The surface this nanobody covers on cytidine deaminase is a helix lying beside an exposed strand, with nonpolar side chains between them and positive charges around the rim.

Target sequence: MTDTSALDPEDRKIVTLARSARARNGVPEGAAVRDETGRTYVAGTVDLDSLKLSALRTAVAMAVASGAKSLEAAAVVTEAETASDADRAAVRDLGGPQTPVLVAGPDGTVRETVTAG

Starting nanobody: QLQLVESGGGLVQAGGSLRLSCTASGFVDGMGWFRQGPGKEREFVASISKSSGSTYYADSVKGRFTISRDNAKNTLYLQMNSLKSEDTAVYYCAAVNHVSVYPGLLEEEIDYWGKGTRVTVSS

A model of the two together, with the target as the first chain:
């Protein structure tokens, strides 16, 4: 648990954006990813009848569709204890296995940082 | 370092018009205007998305203010018509460097702020 660790300002930013996406849109999860140029992509859970995407997979898809070639970091704001295997796999596909994934609760407190694996 | 430079503020009588400008020194994903009236918290006024051109307005200015941009000049405009005394404020240009599908801007999301330009609406 890393709730009191100093975060880089850029990592605090993606957590803040993820929390905002979750809260202002009333969705179960919010997520943000930062690409190799520092550009950030922010999304919430997508839950349509025939299209269901987690927030983190949606943010990764936005990055890919926008031409991102890698990821520096990812964040998810969720009530779950950790990032799902599917979320981590999507981050790994774009950012590689060492990409940090910050997992925060609804209040924005980072519970843990895991690698995409 | 990206800079936002506002101009166009001044003194105007109620019912009048002003046009604010903001020039960005580099690329940003979204831009908008906030304002802070005397003794008040800074509040969102209007925003425009670079990619889609979609605009969003605070209820208090909808129908009276128009936000637009000139991509060739990297300049954001706010046309303010039918001005009221409650529009008196320092107006801040704001910009974000992130991609989002959600409308409007929250102050906590802002990456770059201008120094502000004062608008005074006299009765």
């Amino acid at each position: 648990m890393t709730d009191t660790s100093a975060l880089d300002p850029e990592d605090r930013k993606i957590v803040t954006l993820a929390r905002s996406a979750r809260a202002r849109n009333g969705v179960p999860e919010g997520a943000a990813v930062r690409d190799e140029t520092g550009r950030t992509y922010v999304a919430g859970t997508v839950d349509l009848d025939s299209l269901k995407l987690s927030a983190l997979r949606t943010a990764v898809a936005m990055a890919v569709a926008s031409g991102a070639k890698s990821l520096e970091a990812a964040a998810v704001v969720t009530e779950a204890e950790t990032a799902s295997d599917a979320d981590r796999a999507a981050v790994r596909d774009l950012g590689g296995p060492q990409t940090p994934v910050l997992v925060a609760g609804p209040d924005g407190t980072v519970r843990e940082t895991v690698t995409a694996g | 370092q990206l800079q936002l430079v506002e101009s166009g503020g001044g003194l105007v009588q109620a019912g009048g018009s002003l046009r604010l400008s903001c020039t960005a020194s580099g690329f940003v994903d979204g831009m908008g205007w906030f304002r802070q009236g005397p003794g008040k918290e800074r509040e969102f006024v209007a925003s425009i998305s670079k990619s889609s051109g979609s605009t969003y307005y605070a209820d208090s200015v909808k129908g009276r203010f128009t936000i637009s941009r000139d991509n060739a000049k990297n300049t954001l405009y706010l046309q303010m018509n039918s001005l009221k005394s409650e529009d008196t404020a320092v107006y801040y240009c704001a910009a974000v460097n992130h991609v989002s599908v959600y409308p409007g801007l929250l102050e906590e999301e802002i990456d770059y702020w201008g120094k502000g330009t004062r608008v005074t609406v006299s009765s």

Numbering runs sequentially along each chain and follows no antibody scheme. All structures and binding effects here are computed, not observed.

At the start, the binder's Val99 pairs its backbone with target strand residues Thr40 and Val42, while its His98 and Tyr102 lie between strand and helix. Binder residues Asp29, Glu109 and Asp111 form salt bridges with target Arg39, Arg24 and Lys13, respectively. Each round mutates the parent, meaning the best design so far.

With N97H in place in round 1, the target is predicted to be engaged about as well as by the parent, which is kept. Asparagine and histidine both merely graze target Thr40, so the interface changes little.

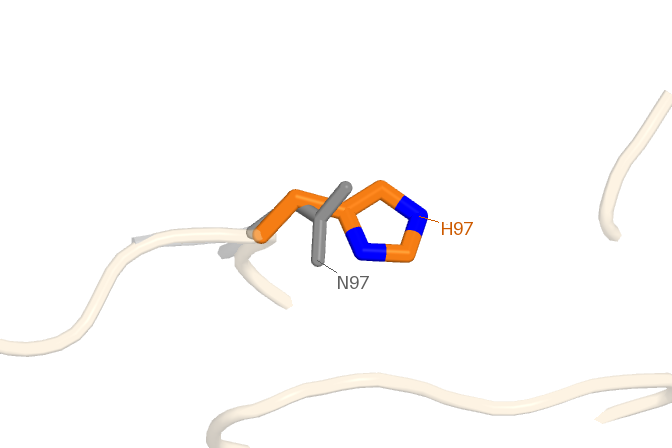
N97H is shown with the old side chain gray and the new one orange; target residues, blue in other close-ups, are too distant to be drawn. Here and below, any dashes link polar atoms that lie close in one sampled model; the text goes by what most predictions agree on, which may be fewer bonds.

Under round 2's paired mutations, H98F and V99I, interaction with the target is expected to be favoured. Binder Phe98 rests against target Leu17, Thr40 and Val42, as histidine does. Binder Ile99 keeps the backbone pairing and the contact with target Tyr41, and also reaches target Arg39. The larger nonpolar side chains may fit this patch more fully, though neither can be credited alone. Both carry forward.

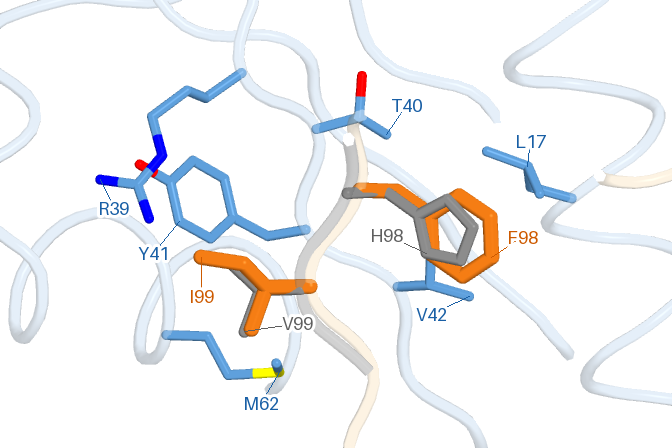
H98F and V99I are shown with target Leu17, Arg39, Thr40, Tyr41, Val42 and Met62.

Round 3's variant, G104N, has lower predicted affinity than the parent and is dropped. Asparagine keeps glycine's backbone hydrogen bond to target Arg24 and adds a side-chain bond, but binder Pro103 loses its own bond to that arginine. Glycine may permit a loop shape that asparagine disturbs.

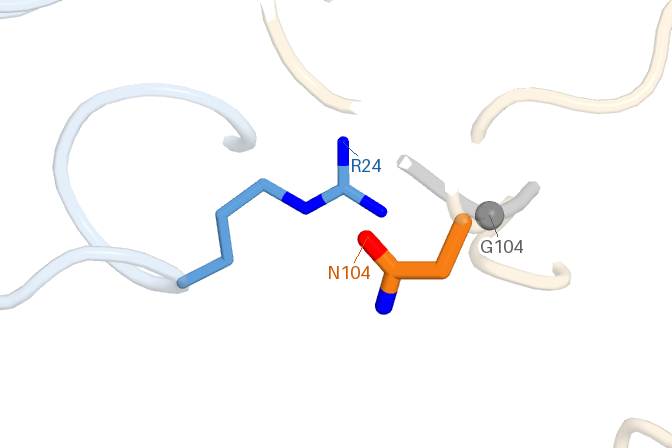
G104N is shown beside target Arg24.

If D111I were made, as in round 4, binding would probably be severely compromised, so the parent stays. Isoleucine cannot replace aspartate's salt bridge with target Lys13. The variant cannot be placed reliably on the target, leaving its new contacts unknown.

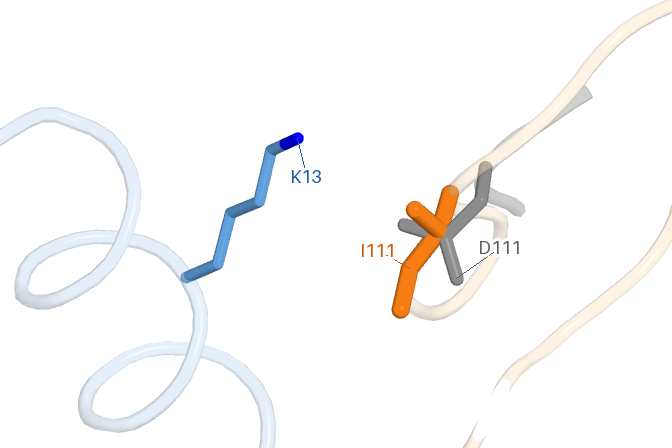
D111I is shown beside target Lys13.

With Y102G in place in round 5, modelled engagement is poorer than the parent's. Tyrosine lies against target Ala21, Asn25, Ala43 and Gly44 and hydrogen-bonds to the backbone of the last. Glycine only brushes target Arg24 and Asn25, and binder Glu109 loses its hydrogen bond to target Ser20. Removing the ring probably leaves a gap, and tyrosine is retained.

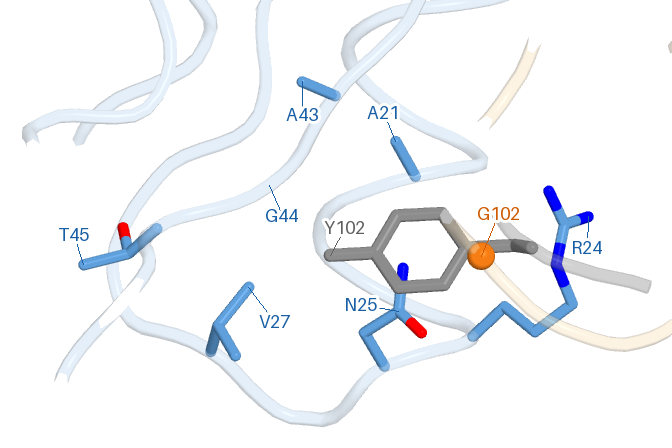
Y102G is shown among target residues including Ala21, Arg24, Asn25, Ala43 and Gly44.

Under F27Y and I110T together, in round 6, interaction is expected to be disfavoured, and neither is kept. Either ring at binder position 27 scarcely meets target Arg39, while binder position 110 has no lasting contact before or after. The contacts do not explain this loss.

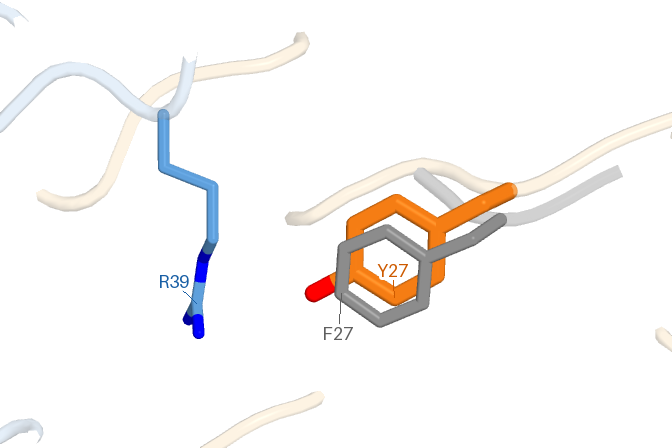
F27Y is shown beside target Arg39.

For E108Y, in round 7, computed affinity is lower than the parent's. Glutamate leans on target Thr16, whereas tyrosine contacts and hydrogen-bonds to target Ser20. That bond may not repay the loss of a negative charge near a positively charged helix. Glutamate stays.

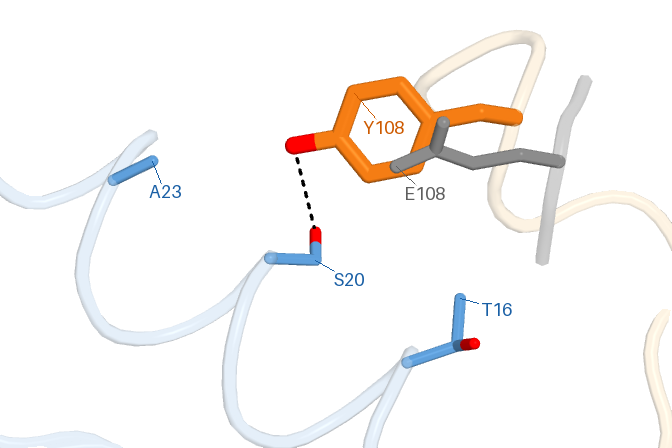
E108Y is shown with target Thr16, Ser20 and Ala23.

If N97Q were made, as in round 8, binding would be expected to improve. Where asparagine only skims target Thr40, glutamine hydrogen-bonds through its own backbone to target Lys13. The side chain's role is presumably indirect, letting the loop settle in a way that asparagine and histidine do not. This variant becomes the parent, and in it binder Glu108 forms a salt bridge with target Arg19.

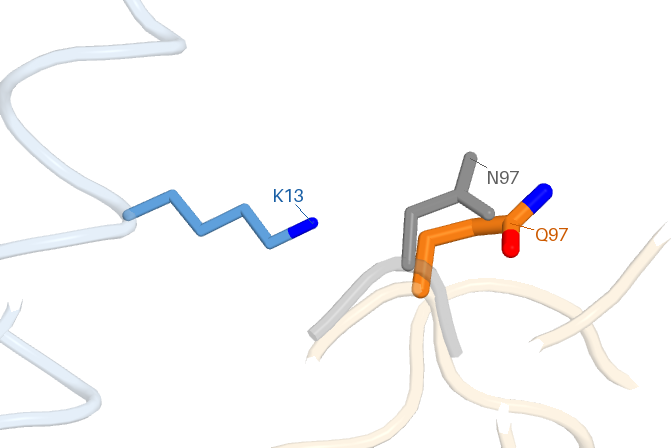
N97Q is shown beside target Lys13.

With D29Q in place in round 9, the target is predicted to be engaged far worse than by the parent. The salt bridge to target Arg39 dwindles to a glancing contact. Binder Glu109 gains a backbone bond to target Lys13, but binder Gln97 loses its own, and the bridge to target Arg19 disappears. A neutral amide seems a poor substitute for this charge, and aspartate remains.

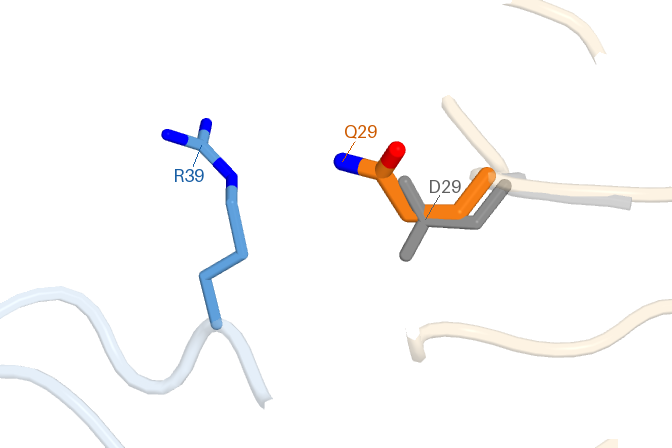
D29Q is shown beside target Arg39.

Under round 10's L105F and D111R, the modelled interaction is disfavoured, and both are discarded. Binder position 105 hardly reaches target Arg24 either way. Binder Arg111 bridges to target Glu10 instead of Lys13, though it still lies against the lysine. Some packing is gained elsewhere, but binder Gln97 loses its bond to target Lys13, and binder Tyr102 its packing against target Gly44. Adjacent positive charges may be costly, although the mutations' effects cannot be separated.

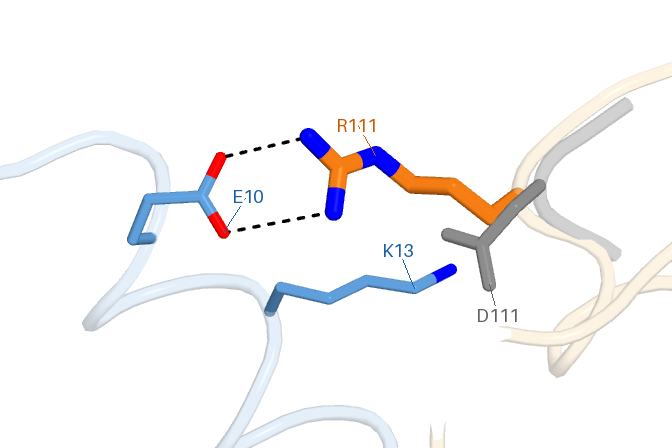
D111R is shown with target Glu10 and Lys13.

Variant D111T, in round 11, has far lower predicted affinity than the parent and is set aside. Threonine makes only faint contact with target Lys13, and binder Gln97 again loses its bond there, although binder Glu109 gains packing against target Arg24. Together with D111I, this suggests that the position needs a negative charge and that polarity alone is insufficient.

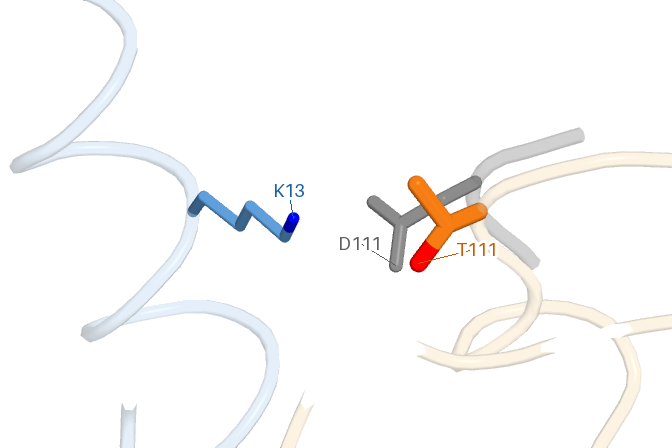
D111T is shown beside target Lys13.

If S100F and Y102D were made together, as in round 12, predicted binding would suffer greatly, so the parent stands. Binder Ser100 only grazes target Val42 and Met62, while binder Tyr102 spans helix and strand. The variant has no trustworthy modelled position. Losing the tyrosine ring could contribute, as could crowding by phenylalanine.

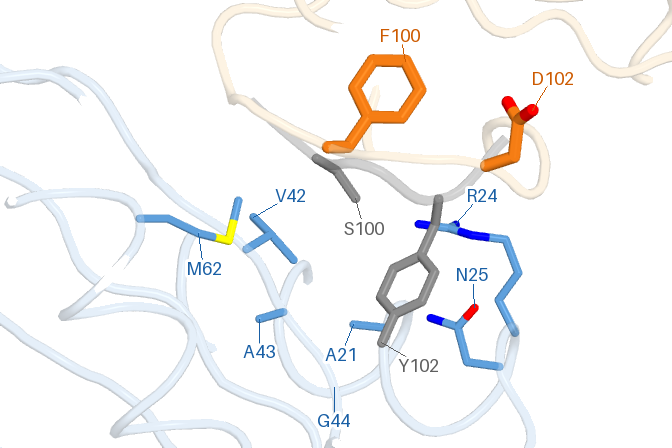
S100F and Y102D are shown with target Ala21, Arg24, Asn25, Val42, Ala43, Gly44 and Met62.

With P103L in place in round 13, computed engagement is weaker than the parent's. The backbone bond to target Arg24 survives, but neighbouring contacts shift. Despite new packing against target Thr16, Arg24 and Val42, binder Tyr102 no longer rests on target Gly44, and binder Glu108 loses its salt bridge. Proline, which is kept, may hold the loop in shape through its rigidity.

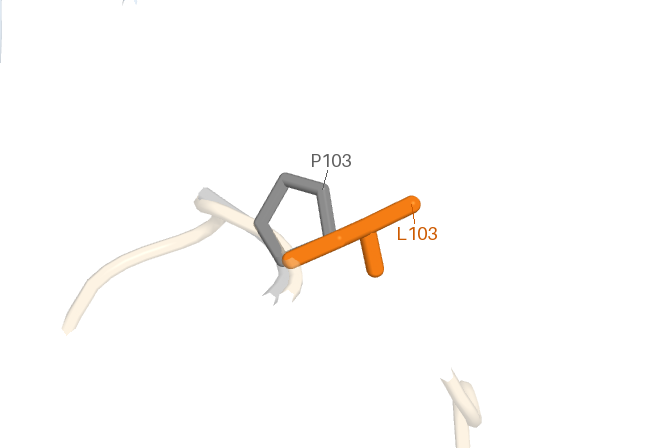
P103L is shown with no target residue near enough to be drawn.

Under S100T and E108D, in round 14, interaction is expected to be strongly disfavoured, and neither carries forward. In the parent, the serine is scarcely in contact and the glutamate bridges to target Arg19; the variant's placement is too uncertain to read. The shorter acid may lack reach, or branched threonine may distort the loop.

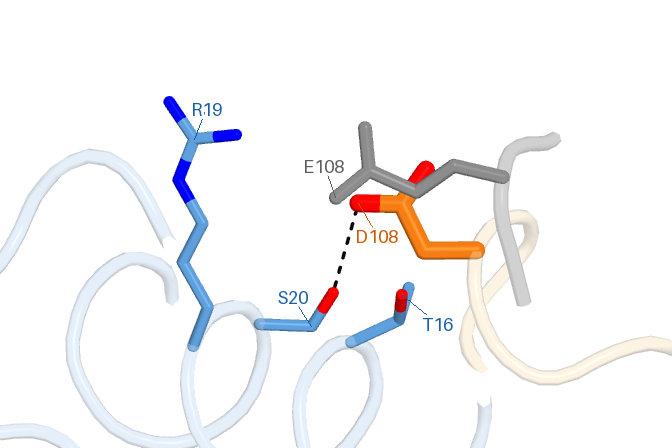
E108D is shown with target Thr16, Arg19 and Ser20.

For round 15's Y102W, modelled affinity is lower than the parent's. Tryptophan contacts target Ala21, Arg24, Val42 and Ala43 but lacks tyrosine's hydrogen bond to target Gly44. Binder Gly104 also loses its bond to target Arg24, and binder Glu108 its salt bridge. Tyrosine stays, its size and hydroxyl apparently suiting the site better than either glycine or a larger ring.

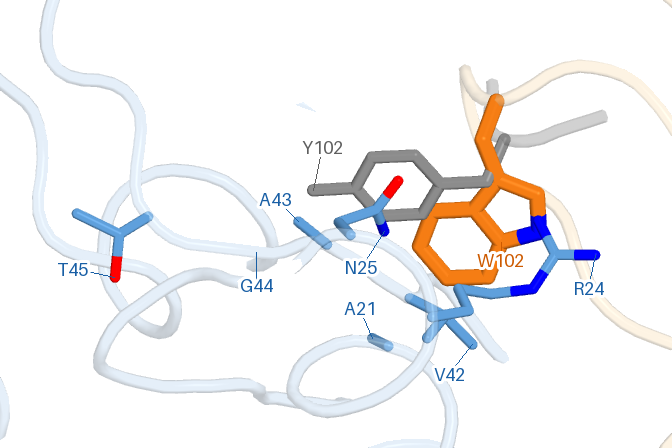
Y102W is shown among target residues including Ala21, Arg24, Val42, Ala43 and Gly44.

If V101M were made, as in round 16, binding would be expected to improve greatly. Valine has no persistent target contact. Methionine lies against target Ala43, Gly44, Val46 and Met62 and pairs its backbone with that of target Val42, while binder Tyr102 gives up contact with target Ala43. The long, flexible side chain probably reaches nonpolar surface that valine cannot. The mutation is kept.

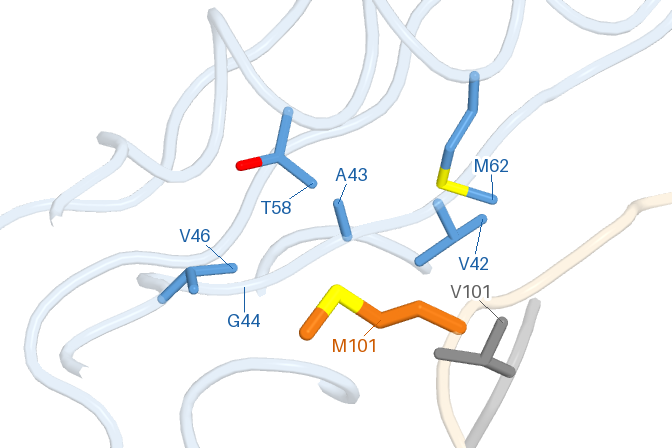
V101M is shown with target Val42, Ala43, Gly44, Val46, Thr58 and Met62.

The best design overall combines N97Q, H98F, V99I and V101M. It is predicted to bind far better than the starting nanobody, with a confidently modelled interface.

Final nanobody: QLQLVESGGGLVQAGGSLRLSCTASGFVDGMGWFRQGPGKEREFVASISKSSGSTYYADSVKGRFTISRDNAKNTLYLQMNSLKSEDTAVYYCAAVQFISMYPGLLEEEIDYWGKGTRVTVSS

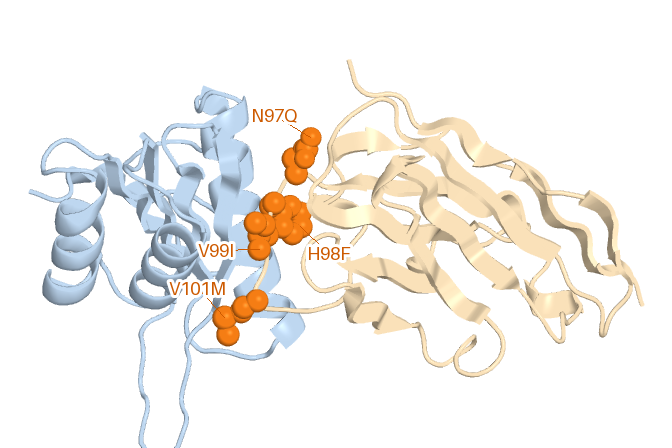
The whole final complex is shown with the target pale blue, the binder pale orange and the side chains that differ from the start as orange spheres.

The predictions favour a binder loop that pairs its backbone with the target strand and covers the neighbouring nonpolar surface. On the binder, that means phenylalanine and isoleucine together at 98 and 99, a long nonpolar side chain such as methionine at 101, and tyrosine at 102 to hydrogen-bond with target Gly44. Glutamine is preferred at binder position 97, while binder Pro103 and Gly104 present their backbones to target Arg24.

Around this centre, the predictions favour acids facing the target's positive rim: binder Asp29 against target Arg39 and binder Asp111 against target Lys13 most clearly, then binder Glu108 against target Arg19. Binder Glu109 also bridges to target Arg24, though no round mutates it. The changes to avoid are removing those charges, shrinking or enlarging the tyrosine, and replacing the proline or glycine that follows it, even when the replacement offers a new contact.